# Editing a nanobody against a calponin-homology domain

The target was a calponin-homology (CH) domain-containing protein from Deuterostomia.

Target sequence: MNVRAPDERDRVQKKTFTKWVNKHLMKVRKHINDLYEDLRDGHNLISLLEVLSGIKLPREKGRMRFHRLQNVQIALDFLKQRQVKLVNIRNDDITDGNPKLTLGLIWTIILHFQLVKEIRSMS

Starting nanobody, numbered sequentially along the chain: QVQLVETGGGSVQAGDSLTLSCAASERSISTAPMGWYRQVPGKEREPVAALYPLIGDTNYADSVEGRFTISRDNAKNTMYLRMSSLKPEDTAVYYCAAVVMDAGGDTTDYWGQGTQVTVSS

The two are predicted to dock like this:
């Protein structure tokens, strides 16, 4: 039986995606320490999309689970409105800190904004 | 470095099918975000399809959903776009692209040279 810890590729990608996210969040004086934990309430996700798009987004200020789910949904809906389809990624996947689906969401954001050139919006 | 080369373009009639290939060289792209884009002269390049190898998901522009299929063969280091039920509005130069991220979180965008697809009425 192969008992290696979580897939080494996923661990490397978690590290590099965390650095990528922080390079953008630093523009608004924010920082994440753990990609899977620090996106769960939706606030850093919303901030990331605001930086990448230059568009201000609403937020829920409450701390209950349904507020966190709503904030994640705000981020997912913004991506859907920009024709980024998020097949098999639901708000509870991110709020629950699902590692693979969190990585997949960040991968989707990278691909969309890097290749559509929206990262160059005004700050 | 990554080099991307598109092949498979050509002239076809409305309703025909065509498969584009994007061969990558120099290094494996099995974990890089990748996609297909297209450009009509005088217009901005637009997304067509994206592939997310880690979660097995695909994403399509609304105008091509149900008609186009993106896929990847990691052993051949090649991505594909199968285009069916082609329409004249699908006429464009098609580009494949990849985003390669280094250990520091810096990204480099790689684009192919493009392949022309022309669909006649």
């Amino acid at each position: 039986m192969n008992v290696r810890a979580p897939d080494e590729r996923d661990r490397v990608q978690k590290k590099t995606f965390t650095k990528w996210v922080n390079k953008h969040l630093m523009k608004v004086r924010k920082h994440i320490n753990d990609l899977y934990e620090d996106l769960r309430d939706g606030h850093n996700l919303i901030s990331l999309l605001e930086v990448l798009s230059g568009i201000k987004l609403p937020r829920e200020k409450g701390r209950m689970r349904f507020h966190r789910l709503q904030n994640v949904q705000i981020a997912l809906d913004f991506l859907k409105q920009r024709q980024v389809k998020l097949v098999n990624i639901r708000n509870d996947d991110i709020t629950d800190g699902n590692p693979k689906l969190t990585l997949g969401l960040i991968w989707t954001i990278i691909l969309h904004f890097q290749l559509v050139k929206e990262i160059r919006s005004m700050s | 470095q990554v080099q991307l080369v598109e092949t498979g373009g050509g002239s076809v009639q409305a309703g025909d099918s065509l498969t584009l290939s994007c061969a990558a060289s120099e290094r494996s792209i099995s974990t890089a975000p990748m996609g297909w884009y297209r450009q009509v002269p005088g217009k901005e390049r637009e997304p067509v399809a994206a592939l997310y190898p880690l979660i097995g998901d695909t994403n399509y522009a609304d105008s091509v959903e149900g008609r186009f299929t993106i896929s990847r063969d990691n052993a051949k280091n090649t991505m594909y776009l199968r285009m069916s039920s082609l329409k004249p509005e699908d006429t464009a130069v098609y580009y494949c692209a990849a985003v390669v991220m280094d250990a520091g979180g810096d990204t480099t965008d790689y684009w192919g040279q493009g392949t022309q697809v022309t669909v006649s009425s």

All structures and binding effects described here, however reasonable, were computed rather than measured.

## The CDR1 and CDR2 loops

Step 1, A32V, was predicted to be harmless but no help. The binder's A32, in CDR1, only grazed the target's W107, and valine made no lasting contact. The starting design was retained.

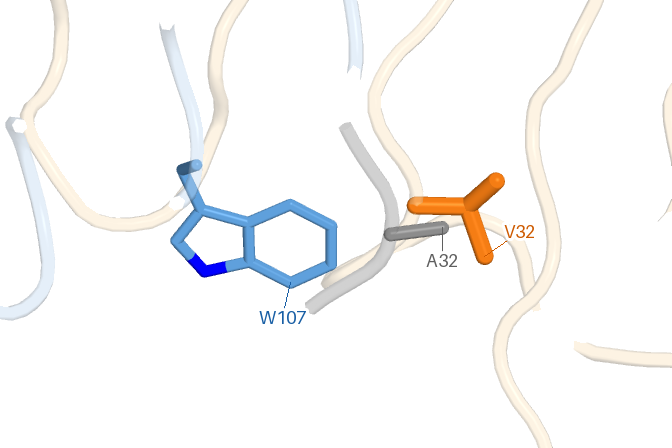
A32V beside the target's W107, with the old side chain in gray, the new one in orange and target residues in blue. The close-ups each come from a single predicted structure, whose polar contacts are dashed; some don't hold up in repeat predictions, and the text doesn't count them.

Step 2, S30T, left the modelled interface about as good as before. Serine had only brushed the target's R9, so there seemed little to lose when threonine made no steady contact. The edit was not kept.

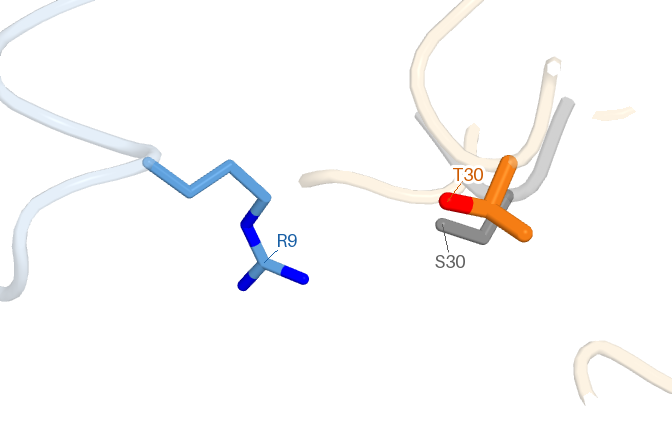
S30T and the target's R9.

Step 3 combined A32W/D57R/A97P/G104L, with no clear change in expected affinity. The binder's W32 rested against the target's W107, while R57 exchanged aspartate's hydrogen bond to target N88 for one to the backbone of V87. In CDR3, P97 lost alanine's contact with target L115, and L104 stayed peripheral. Gains and losses may have cancelled, and none of the edits went forward.

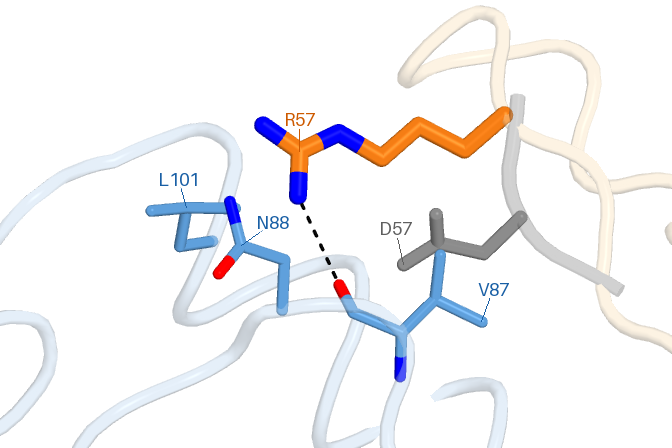
D57R with the target's V87, N88 and L101.

Step 4, G35S/N59K, was predicted to be harmful and was discarded. The binder's G35 had no regular partner, whereas N59 hydrogen-bonded to the backbone of the target's K85. A second lysine there might be repelled, but the variant could not be placed reliably, and neither edit was tested alone.

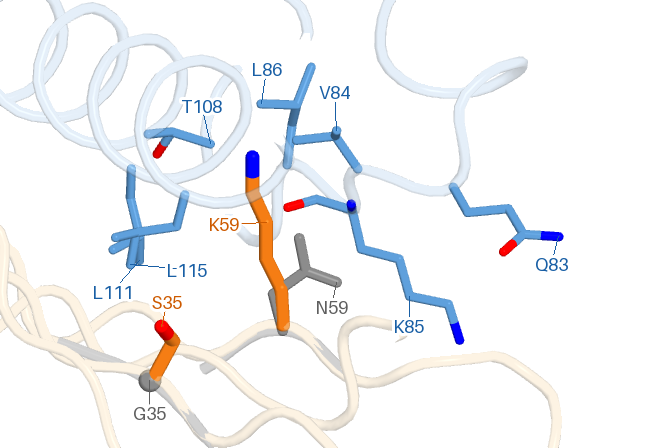
G35S/N59K laid onto the earlier design's pose, with the target's Q83, V84, K85, L86, T108, L111 and L115.

With step 5, T31D/A32V/P53W/N59T, the modelled interface improved. In CDR2, where P53 had made no steady contact, the broad tryptophan ring lay against the target's R9 and Q13. The binder's T59 gave up asparagine's hydrogen bond but met both K85 and V87 of the target. In CDR1, D31 left target R9 and only grazed Q13, and V32 had no partner. Tryptophan was a plausible source of the gain, though it was never isolated. This variant became the best design so far.

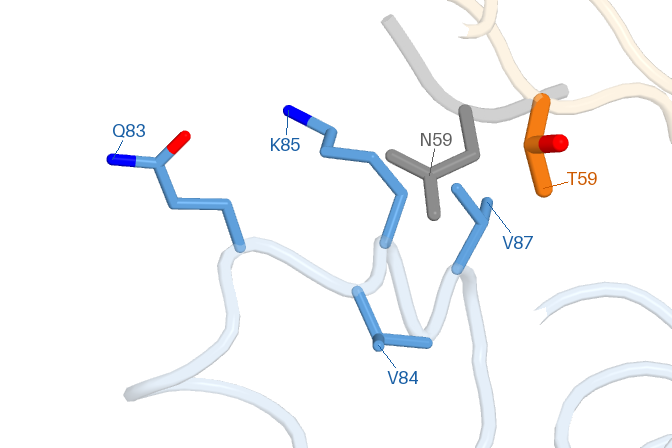
N59T with the target's Q83, V84, K85 and V87.

## CDR1 and CDR3 against the target's helices

Step 6, S28G/P33I, was expected to reduce affinity sharply and was rejected. The binder's S28 had no stable contact, but P33 sat against the target's hydrophobic W107 and L111. Isoleucine is also nonpolar, so its bulk or the loss of proline's rigidity may have mattered. Glycine could have loosened the loop too, and no dependable pose emerged to settle the question.

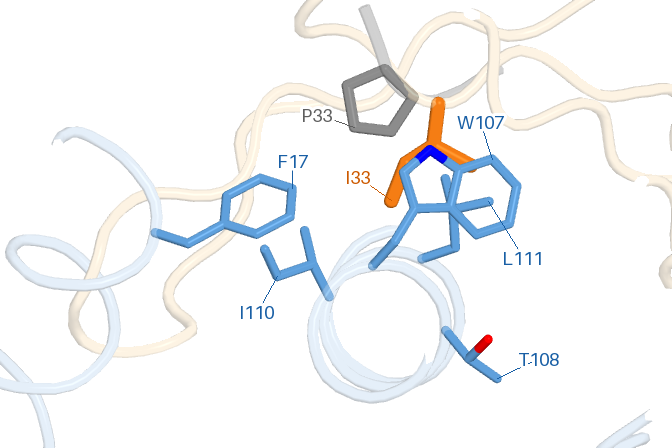
P33I laid onto the earlier design's pose, with the target's F17, W107, T108, I110 and L111.

Step 7, the reversion D31T, made little difference to predicted binding. Threonine regained its contact with the target's R9. Elsewhere, binder Y52 gained a hydrogen bond to target T108, while the backbone of binder A103 lost one to target K19. Aspartate thus seemed unnecessary for the gain in step 5, although D31 stayed in the design.

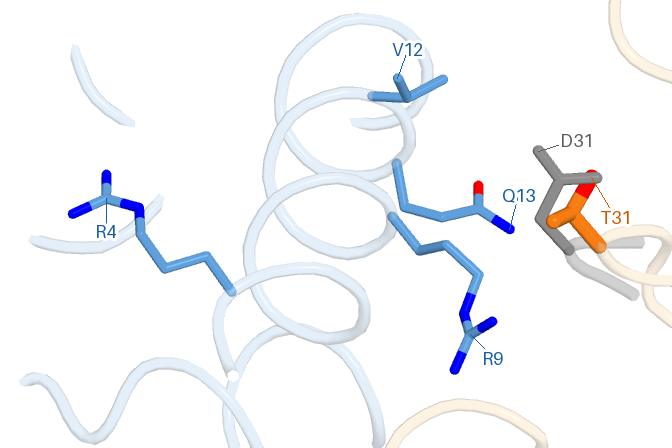
D31T with the target's R4, R9, V12 and Q13.

In step 8, M34W/T59Y/G104Y/D109I, the modelled interaction got weaker. The binder's W34 and Y104 found little or nothing to touch, and Y59 kept target K85 but lost V87. Binder I109 still met target Q114 but traded L115 for E118, an acidic partner poorly suited to isoleucine. Binder A97 lost L115 as well. These losses may have outweighed a new contact between framework W111 and target M122, and the edits were dropped.

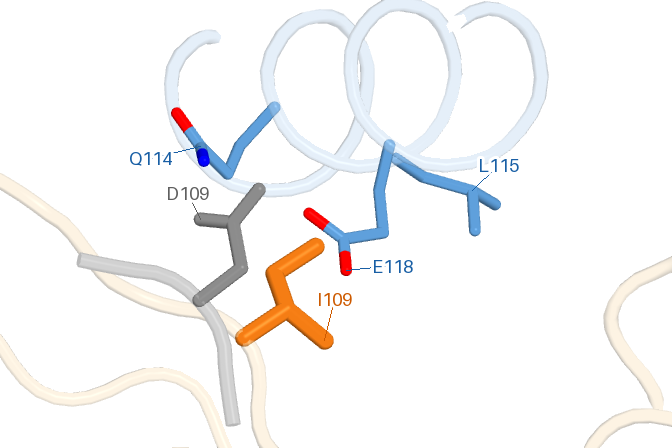
D109I with the target's Q114, L115 and E118.

Step 9, P33D, was predicted to be very harmful and was not kept. The variant had no reliable pose, but chemistry suggested a reason. Proline's ring had lain against the target's W107 and L111, where a carboxylate would have to shed water without a compensating charge.

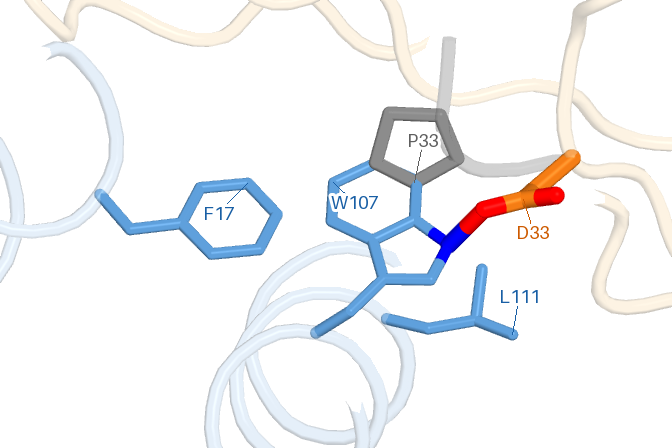
P33D with the target's F17, W107 and L111.

After step 10, G105S/D109L, the modelled interface deteriorated severely. The binder's G105 had skimmed the target's T16, K19, W20 and K23, while D109 had leaned on target Q114 and L115. Serine may have constrained CDR3, or leucine may have suited its site poorly, but the variant's placement was too uncertain to tell. Both edits were set aside.

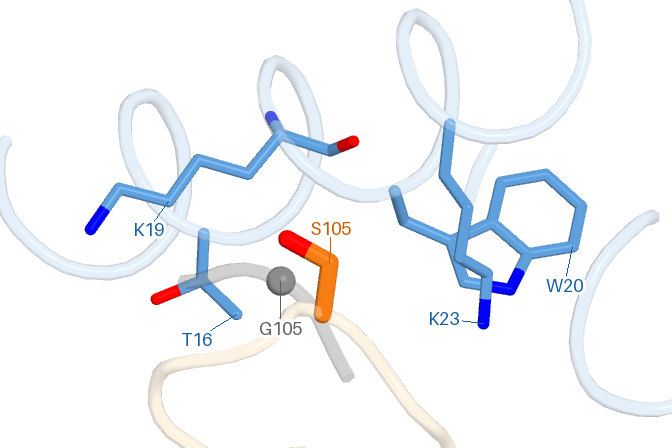
G105S with the target's T16, K19, W20 and K23.

Step 11, S30R, was expected to leave affinity about the same. The binder's S30 now had no steady contact, and even the long arginine scarcely reached the target's V3. The design from step 5 remained the best so far.

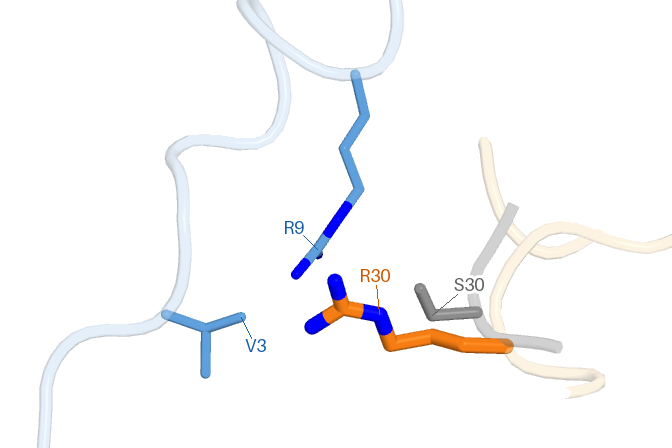
S30R with the target's V3 and R9.

## CDR2 beside the target's W107

The variant in step 12, Y52H/T58M, was predicted to bind more tightly. The smaller histidine kept tyrosine's contact with the target's W107 and added T108, while M58, like threonine, only brushed target V87. Elsewhere, binder D31 gained a backbone hydrogen bond with target Q13, and framework R45 met target I119. Less favorably, binder D109 approached the like-charged target E118, and binder D106 no longer lay against target K23. The two edits could not be credited separately, and both were carried forward.

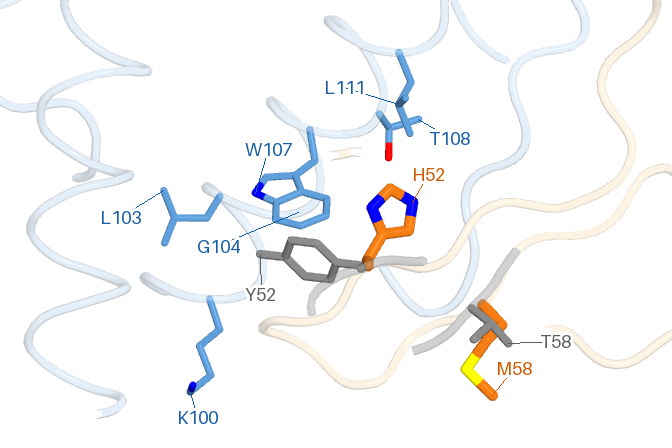
Y52H/T58M with the target's K100, L103, G104, W107, T108 and L111.

Step 13, H52G, was expected to enhance affinity greatly. Glycine itself hardly touched the target's W107, but the binder's W53 gained contacts with target D10 and Q13, and D31 formed a salt bridge with target R9. Removing the side chain probably gave the neighboring residues room or flexibility to settle. This apparently outweighed the loss of contacts from binder R45, L54 and A103 to target I119, W107 and K19, respectively. The variant became the best design so far.

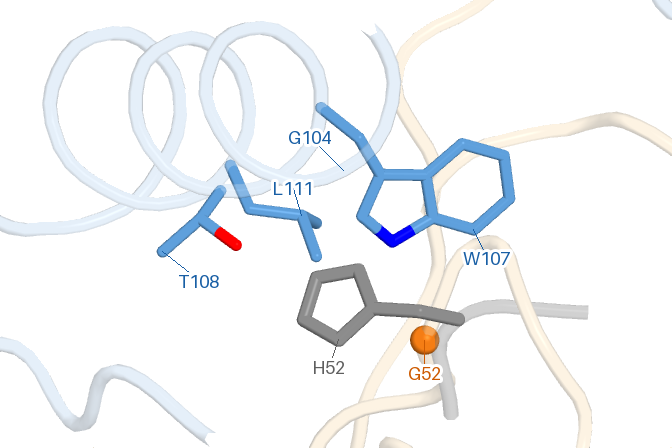
H52G with the target's G104, W107, T108 and L111.

## The loops facing the target's N88 and Q114

Step 14, G56S/D57T/G105S/T107G, gave a variant predicted to bind more weakly, and it was not kept. Previously light contacts became firmer: binder S56 made a backbone hydrogen bond with target N88, T57 met target I89, and S105 met target K19. Binder G107 replaced threonine's hydrogen bond to target Q114 with a backbone one, although binder D109 lost its contact with Q114. The contacts did not readily explain the decline.

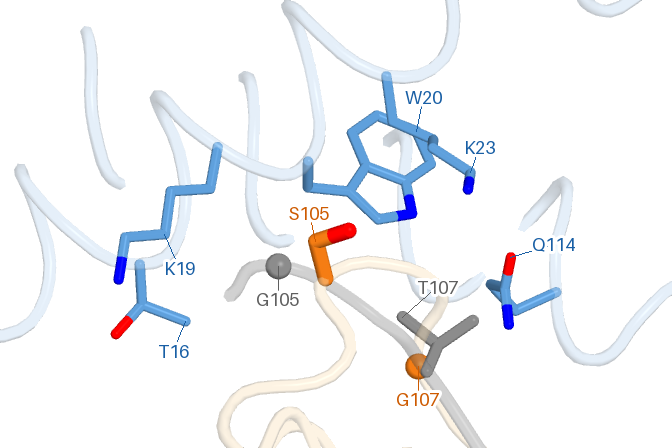
G105S/T107G with the target's T16, K19, W20, K23 and Q114.

In step 15, V99T, the modelled interaction weakened. The binder's V99 had nestled against the target's I110, Q114 and L115, and threonine lost I110. The two side chains are similar in shape, so placing a hydroxyl in largely nonpolar surroundings was the likely cost. New contacts from binder W53 to target G104 and from binder A103 to target K19 did not compensate, and valine was retained.

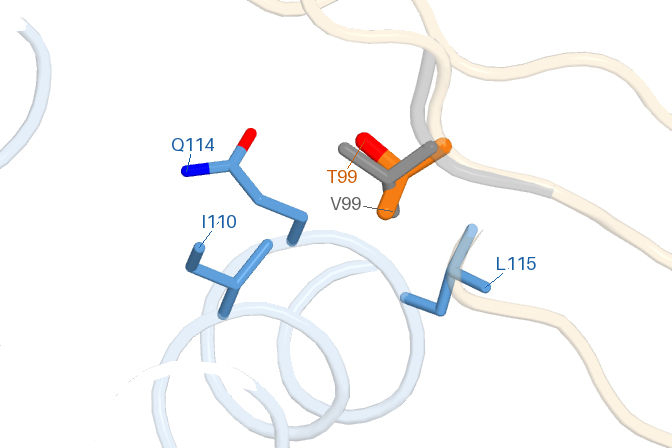
V99T with the target's I110, Q114 and L115.

## The interface as a whole

The best design overall came from step 13. It carried T31D/A32V/Y52G/P53W/T58M/N59T and was predicted to bind far more tightly than the starting nanobody, with a confidently modelled interface.

Final sequence: QVQLVETGGGSVQAGDSLTLSCAASERSISDVPMGWYRQVPGKEREPVAALGWLIGDMTYADSVEGRFTISRDNAKNTMYLRMSSLKPEDTAVYYCAAVVMDAGGDTTDYWGQGTQVTVSS

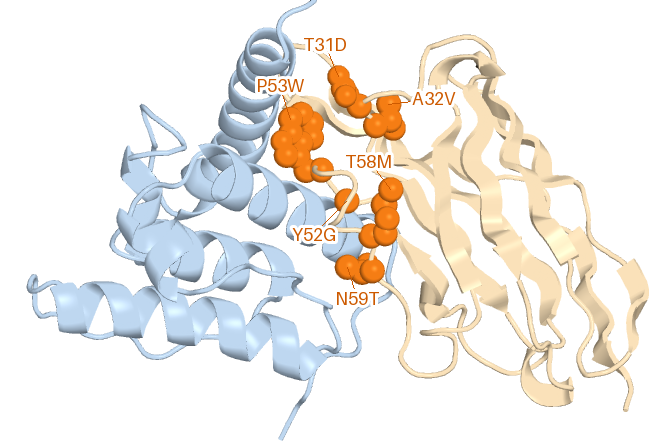
The final complex, with the target in pale blue, the binder in pale orange and side chains that differ from the start as orange spheres.

The predictions favored a binder that covered the target's helices with nonpolar side chains: P33 on target W107 and L111, V99 on target I110 and L115, and M101 on target F17, W20 and I110. The binder's Y37, A97 and W111 also gathered around target L115. In CDR2, the preferred arrangement was glycine at 52 beside tryptophan at 53, which reached the target's R9, D10, Q13, L103 and W107.

Around this core, the binder's acidic D31, D62 and D106 paired with the target's R9, K85 and K23, respectively, although threonine had served equally well at 31 in an earlier design. Binder T59 lay against target K85 and V87, and T107 hydrogen-bonded to target Q114. Positions 30 and 32 of the binder tolerated the edits tried.

The predictions argued most directly against a charge at binder position 33, a polar group at 99 and a bulky ring at 52. Serine at 105 and hydrophobic replacements for D109 also appeared only in variants predicted to bind more weakly, but always alongside other edits, so the case for avoiding them was less certain.